# Variants of a minibinder against an MJ0042 family protein

Our target was the MJ0042 family finger-like domain-containing protein from Actinomycetes.

Target sequence: MSTTNVGADDAPWVDGNALAGPLGEIMGTDLTVAELTCAGCRATRPLAAMRVFDRAPGLVARCPGCEDVVMRVVRTAGRVLVDLRGSLVLSLPVPTA

Starting binder: SLENILIFIENFYEYFTPSEAVELFKERGQIKELKEFLNDPKYSSRIPKDLVEELKKILKKLQ

The two are predicted to dock like this:
Amino acid sequence: MSTTNVGADDAPWVDGNALAGPLGEIMGTDLTVAELTCAGCRATRPLAAMRVFDRAPGLVARCPGCEDVVMRVVRTAGRVLVDLRGSLVLSLPVPTA
Amino acid sequence: SLENILIFIENFYEYFTPSEAVELFKERGQIKELKEFLNDPKYSSRIPKDLVEELKKILKKLQ
């Protein structure tokens, strides 16, 4: 039984776990436990708490507190672009062997 | 959603030519939504007019 997002089917964003697949594959780590420090409000929150806009090309993540964009991710031919201008710190788990 | 298209344009315009952007929408199967965005004054008025016209020109070539 799920209580997440069911009542907000028309919401323009999803939670930050939407980043885990695209970035997790590239970084080789479990992003569900990653944390991000927002440059706008300086709060540190789980990456999962970000508001992700993924219903157009690329992903745009916004801080749930101050609404500033903290991350942009898009796949182009041969590269994945990750723009971190809105992030002070991205704290990642250490991969296990 | 059309709001997500606006967000794409606002956040990625410096990284892509208009042609490259249209190709991204094509690869996602979202050409119809991009056309709807460009023809809705609520959204198309929020991006530069010359960008709107260039995107429409590119989309016309795809048909």
């Amino acid at each position: 039984m799920s209580t997440t997002n069911v009542g907000a089917d028309d919401a323009p964003w999803v939670d930050g776990n939407a980043l885990a697949g695209p970035l997790g594959e590239i970084m080789g780590t479990d992003l569900t436990v990653a944390e991000l420090t927002c440059a706008g409000c300086r709060a540190t929150r789980p990456l999962a708490a970000m508001r992700v806009f993924d219903r157009a090309p690329g992903l745009v993540a916004r801080c749930p507190g101050c609404e500033d964009v903290v991350m942009r991710v898009v796949r182009t031919a041969g590269r994945v672009l990750v723009d971190l201008r809105g992030s002070l710190v991205l704290s990642l788990p250490v991969p296990t062997a | 959603s059309l709001e997500n298209i606006l967000i794409f344009i606002e956040n990625f315009y410096e990284y892509f030519t208009p042609s490259e952007a249209v190709e991204l929408f094509k690869e996602r199967g979202q050409i119809k939504e991009l056309k709807e965005f460009l023809n809705d004054p609520k959204y198309s008025s929020r991006i530069p007019k010359d960008l709107v016209e260039e995107l429409k020109k590119i989309l016309k070539k795809l048909q």

Every structure and binding outcome here was predicted by computation, and none was measured.

## 1. Tyr15 to Phe

If we changed the binder's Tyr15 to Phe, it was predicted to bind less strongly. On helix 1, the tyrosine had rested against target Leu81 and hydrogen-bonded to target Asp83 and Arg85. Phenylalanine kept only the leucine contact, and binder Asn4 slipped off target Phe53. The hydroxyl apparently helped in this setting, and the starting design remained the current lead.

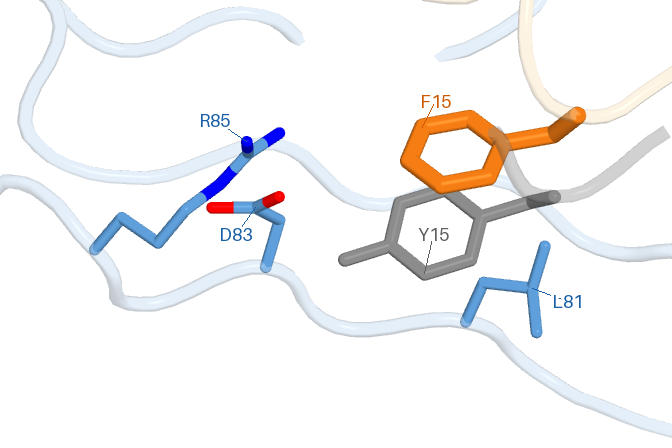
Tyr15 to Phe, with the old side chain gray, the new one orange, and target Leu81, Asp83 and Arg85 blue. Only one of the repeated predictions is pictured each time, with dashes for its possible hydrogen bonds; the text counts only contacts that most of the models share.

## 2. Asn11 to Tyr

Relative to the current lead, Asn11 to Tyr was expected to bind far worse. This helix 1 asparagine had nestled against target Val60 and Arg72, hydrogen-bonding to the arginine through both backbone and side chain. The variant could not be placed reliably on the target, perhaps because a large ring did not suit that small, partly polar site.

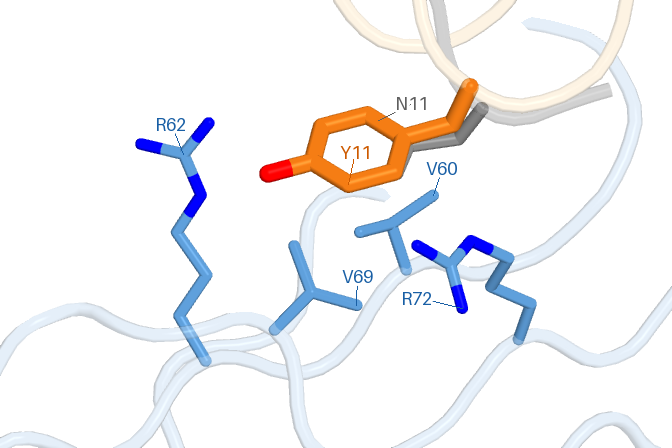
Asn11 to Tyr, overlaid on the earlier pose, with target Val60, Arg62, Val69 and Arg72.

## 3. Asn4 to Glu

Next came Asn4 to Glu, and predicted binding went down. From early in helix 1, the asparagine had hydrogen-bonded to the target backbone at Pro12, Asp54 and Arg55, and touched target Phe53 and Arg55. Glutamate merely leaned on Arg55, while binder Arg28 lost its bond to the backbone of target Ala56. Being longer and lacking an amide donor, glutamate probably could not sustain that network.

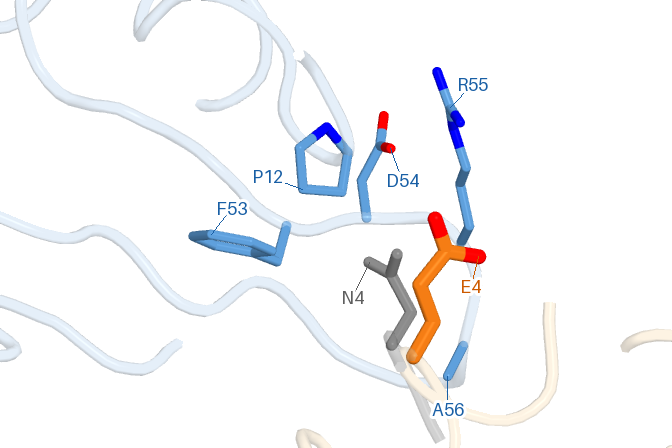
Asn4 to Glu, with target Pro12, Phe53, Asp54, Arg55 and Ala56.

## 4. Glu14 to Arg

With Glu14 to Arg introduced, the computed affinity fell sharply. The helix 1 glutamate had sat near a like charge, target Asp83, but it had also formed a salt bridge with target Arg85. No dependable pose emerged for the variant. Reversing the charge presumably turned that bridge into a repulsion, outweighing any relief near the aspartate.

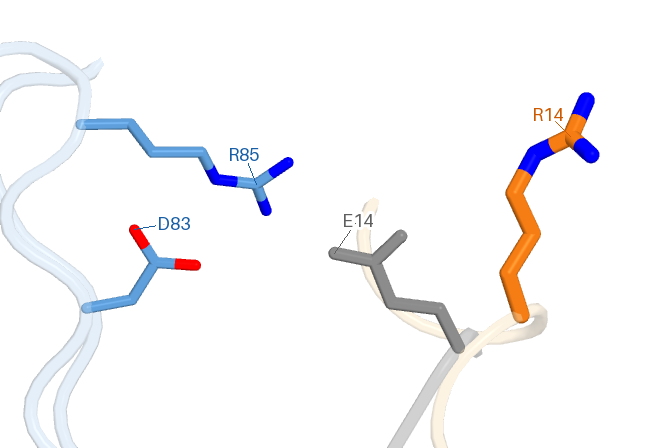
Glu14 to Arg, overlaid on the earlier pose, with target Asp83 and Arg85.

## 5. Ile7 to Phe

The prediction for Ile7 to Phe placed it below the current lead. Isoleucine, on helix 1, had fitted against target Phe53 and Val60, whereas the variant's placement was uncertain. Both side chains are hydrophobic, so the likelier trouble was the ring's bulk and shape.

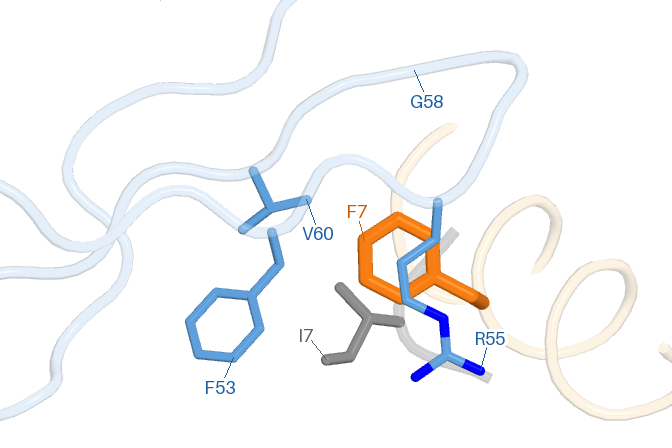
Ile7 to Phe, with target Phe53, Arg55, Gly58 and Val60.

## 6. Asn11 to Ile

If we mutated Asn11 to Ile, the binder was predicted to hold the target far less strongly. Again, no trustworthy pose emerged. Isoleucine is close to asparagine in size, but its side chain cannot hydrogen-bond to target Arg72. Taken with tyrosine, it suggested a position that preferred something both compact and polar.

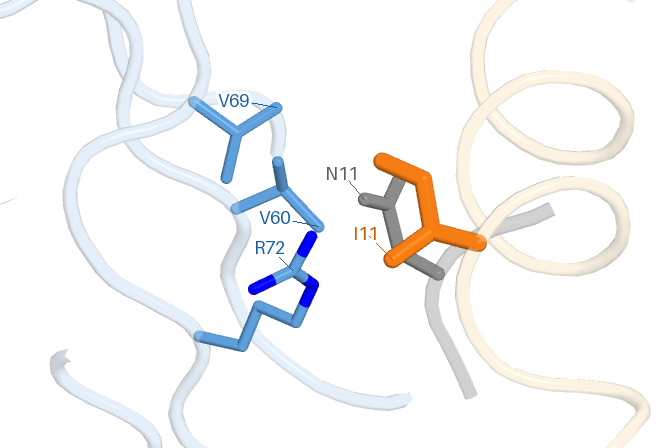
Asn11 to Ile, overlaid on the earlier pose, with target Val60, Val69 and Arg72.

## 7. Glu3 to Gly

Compared with the current lead, Glu3 to Gly was expected to bind better. The helix 1 glutamate had made no lasting contact, and glycine only grazed target Asp9 and Ala11. Elsewhere, binder Ser1 met target Pro12, and binder Lys42 formed a salt bridge with target Asp10. Removing a negative charge beside those aspartates may have eased the approach. We carried Gly3 forward.

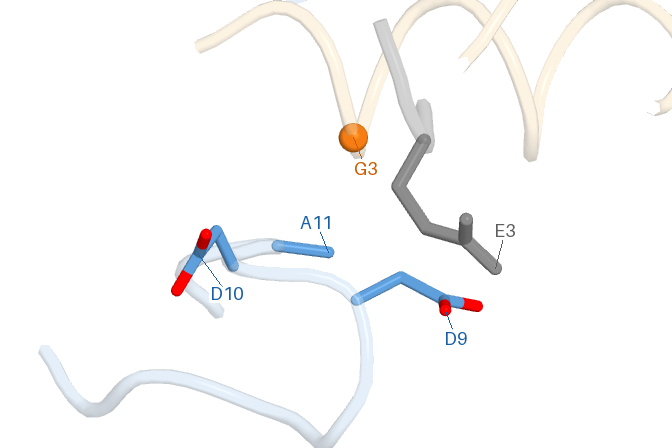
Glu3 to Gly, with target Asp9, Asp10 and Ala11.

## 8. Thr17 to Ser

For Thr17 to Ser, predicted binding stayed about where it was. Neither residue engaged the target consistently from this binder loop, so losing a methyl group probably mattered little. The lead kept threonine.

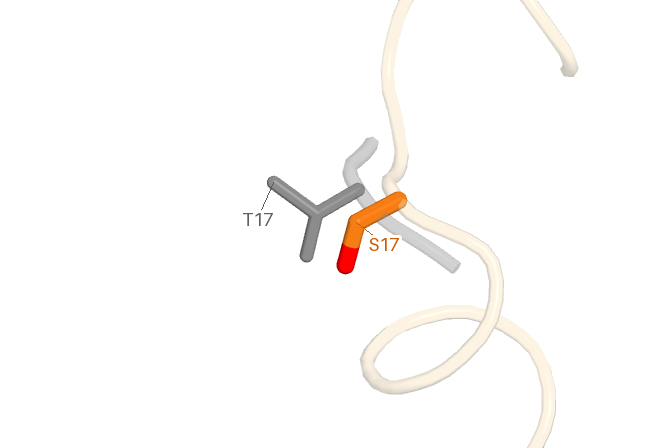
Thr17 to Ser, with no target residue near enough to draw.

## 9. Ile7 to Gln

With Ile7 to Gln in place, the modelled affinity held roughly steady. Glutamine still touched target Phe53, but traded target Val60 for a hydrogen bond to target Arg62. Binder Phe12 also lost Val60, while binder Ser1 reached target Arg55 and binder Phe8 reached target Ala56 and Gly58. The gains seemed to offset the losses, with a flexible side chain accommodated more easily than the earlier ring. Isoleucine stayed.

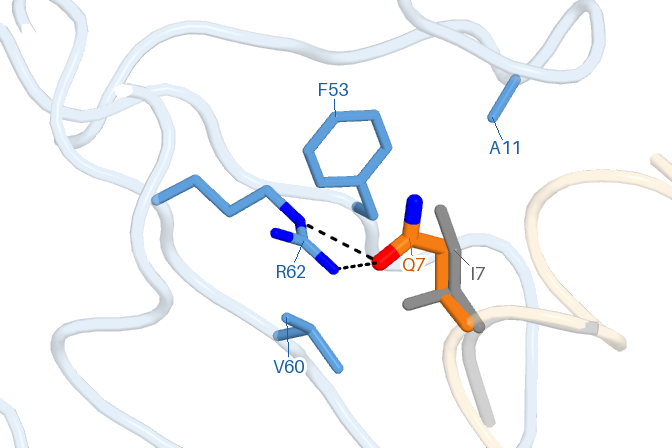
Ile7 to Gln, with target Ala11, Phe53, Val60 and Arg62.

## 10. Gly3 to Asn

The calculation put Gly3 to Asn about level with the current lead. Where glycine had only brushed the surface, asparagine bonded to the backbone of target Asp9 and lay against target Ala11. But binder Ser1 left target Pro12, and binder Asn4 lost its hold on target Pro12 and Phe53. It looked like an even exchange, and we kept glycine.

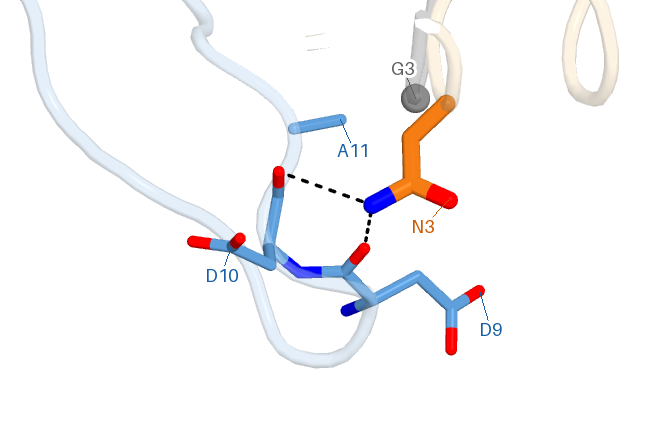
Gly3 to Asn, with target Asp9, Asp10 and Ala11.

## 11. Leu24 to Glu

If we changed Leu24 to Glu, the binder was predicted to bind much more weakly. From helix 2, leucine had joined binder Phe8 and Phe25 around Pro57, in a target loop. The variant had no reliable pose, plausibly because burying a charge in that nonpolar cluster was costly.

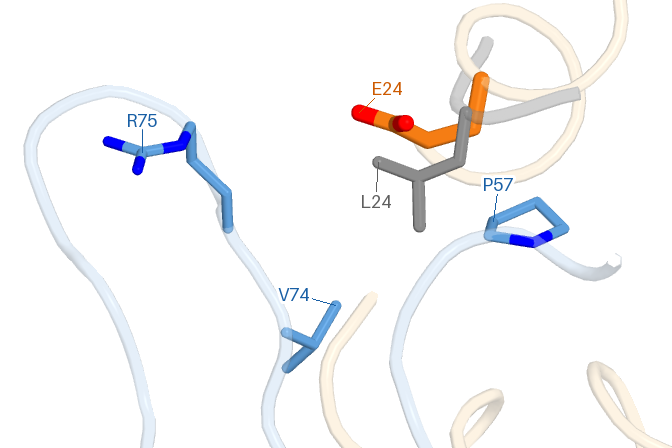
Leu24 to Glu, with target Pro57, Val74 and Arg75.

## 12. Tyr13 to Ser

Relative to the current lead, Tyr13 to Ser was predicted to bind better. Neither side chain maintained a target contact from this helix 1 position, although the neighbouring Glu14 gained a salt bridge with target Arg72. That may have contributed, but any effect appeared indirect. Ser13 joined Gly3 in the lead.

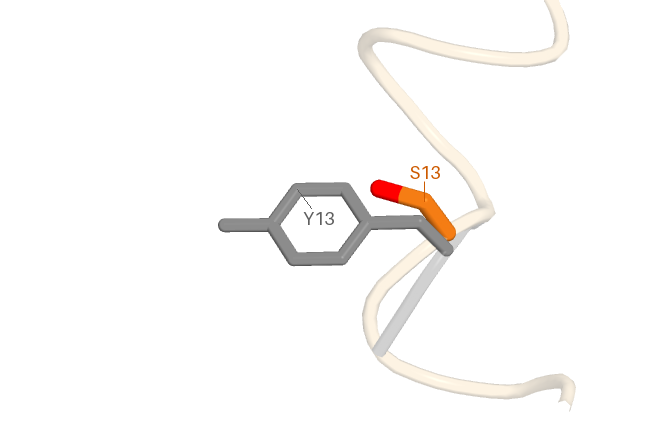
Tyr13 to Ser, with no target residue close enough to show.

## 13. Tyr15 to Phe

We then returned to Tyr15 to Phe, and computed binding stayed essentially put. The hydrogen bonds to target Asp83 and Arg85 vanished again, but the ring kept touching target Leu81 and Asp83 and added target Arg72. Binder Asn4 lost its bonds to the backbone of target Asp54 and Arg55, while binder Glu14 no longer sat near the like charge of Asp83. Extra packing and less repulsion may have compensated in this background. The lead retained tyrosine.

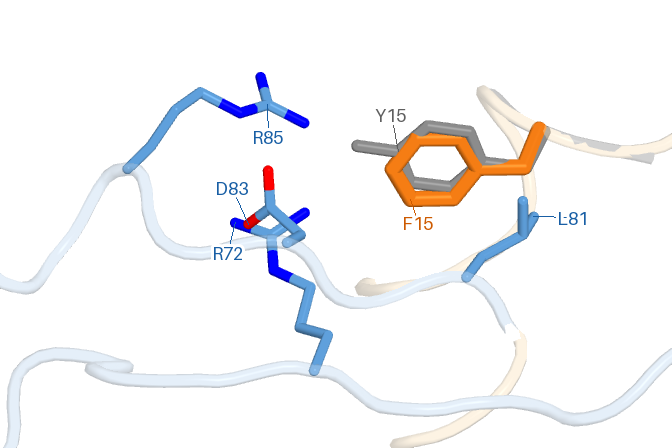
Tyr15 to Phe, with target Arg72, Leu81, Asp83 and Arg85.

## 14. Arg46 to Tyr

With Arg46 to Tyr introduced, the predicted affinity hardly moved. On helix 4, arginine had found no regular partner on the target, whereas tyrosine lay against target Val6. That contact apparently added little, and the mutation was not kept.

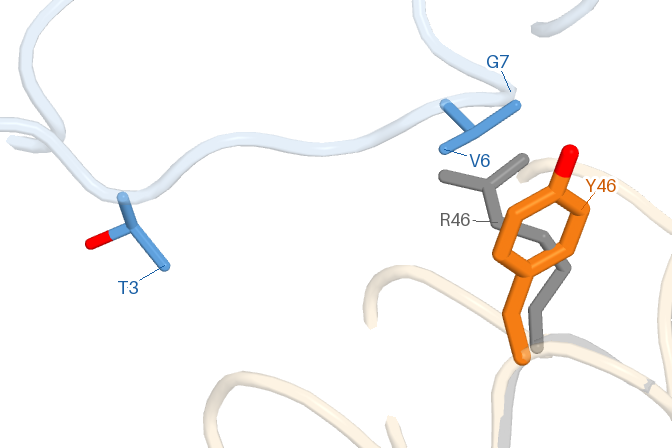
Arg46 to Tyr, with target Thr3, Val6 and Gly7.

## 15. Ala21 to Phe

The prediction ranked Ala21 to Phe above the current lead. This helix 2 position had no persistent target contact before or after. However, binder Ser1 gained target Arg55 and binder Phe8 gained target Ala56 and Gly58, while binder Phe12 and Arg28 stopped packing against target Val60 and Ala56, respectively. The larger residue may have adjusted the binder's own packing, though the contacts did not settle this. We kept Phe21.

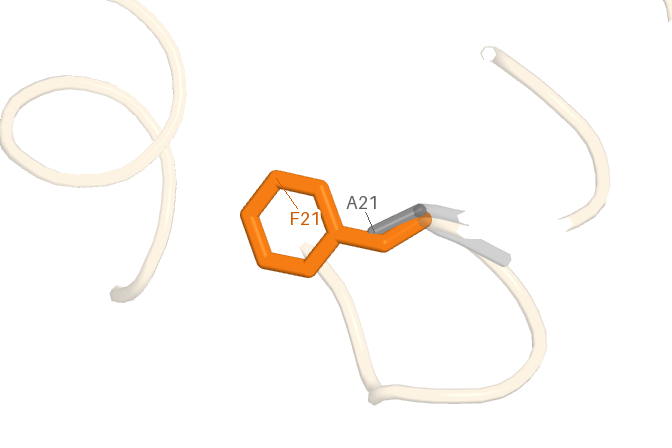
Ala21 to Phe, with no target residue within drawing range.

## 16. Lys42 to Arg

If we mutated Lys42 to Arg, the binder was expected to bind about as strongly. By now this helix 4 lysine only skimmed target Asp10, and arginine made no sustained contact. With the charge conserved, little seemed to be at stake, and lysine stayed.

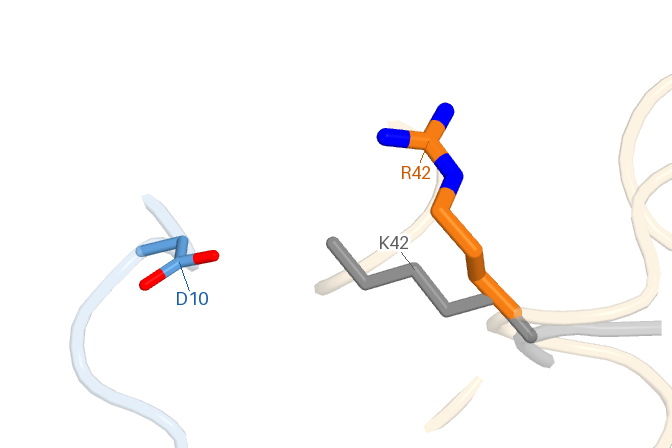
Lys42 to Arg, with target Asp10.

## What the predictions favored

The best design combined Glu3 to Gly, Tyr13 to Ser and Ala21 to Phe. It was predicted to bind far better than the start, with a confidently modelled interface.

Final sequence: SLGNILIFIENFSEYFTPSEFVELFKERGQIKELKEFLNDPKYSSRIPKDLVEELKKILKKLQ

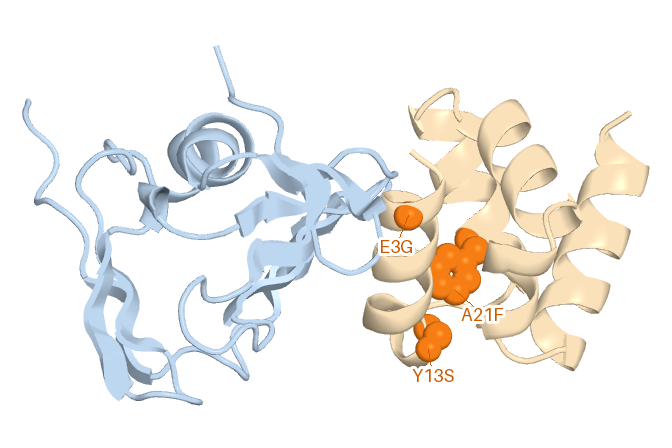
The final complex, with the target pale blue, the binder pale orange, and side chains that differ from the start as orange spheres.

So what did this target want? Along the binder's helix 1, the predictions favored asparagine at position 4 for the target backbone, asparagine at 11 beside target Arg72, and glutamate at 14 for target Arg72 and Arg85. Position 7 accepted isoleucine or glutamine. At 15, tyrosine was the safer ring, although its hydroxyl's value depended on the background.

Nonpolar contacts carried much of the rest. Binder Phe8, Leu24 and Phe25 surrounded target Pro57, and binder Phe12 and Phe16 covered target Val74, while binder Arg28 and Gln30 added hydrogen bonds to the target's loop backbone. Of these, only Leu24 was varied. Away from the main contacts, the predictions preferred an uncharged residue at binder position 3, serine at 13 and phenylalanine at 21.

On the binder, they argued against glutamate at 4 or 24, a bulky ring at 7, a large or hydrophobic residue at 11, and a positive charge at 14.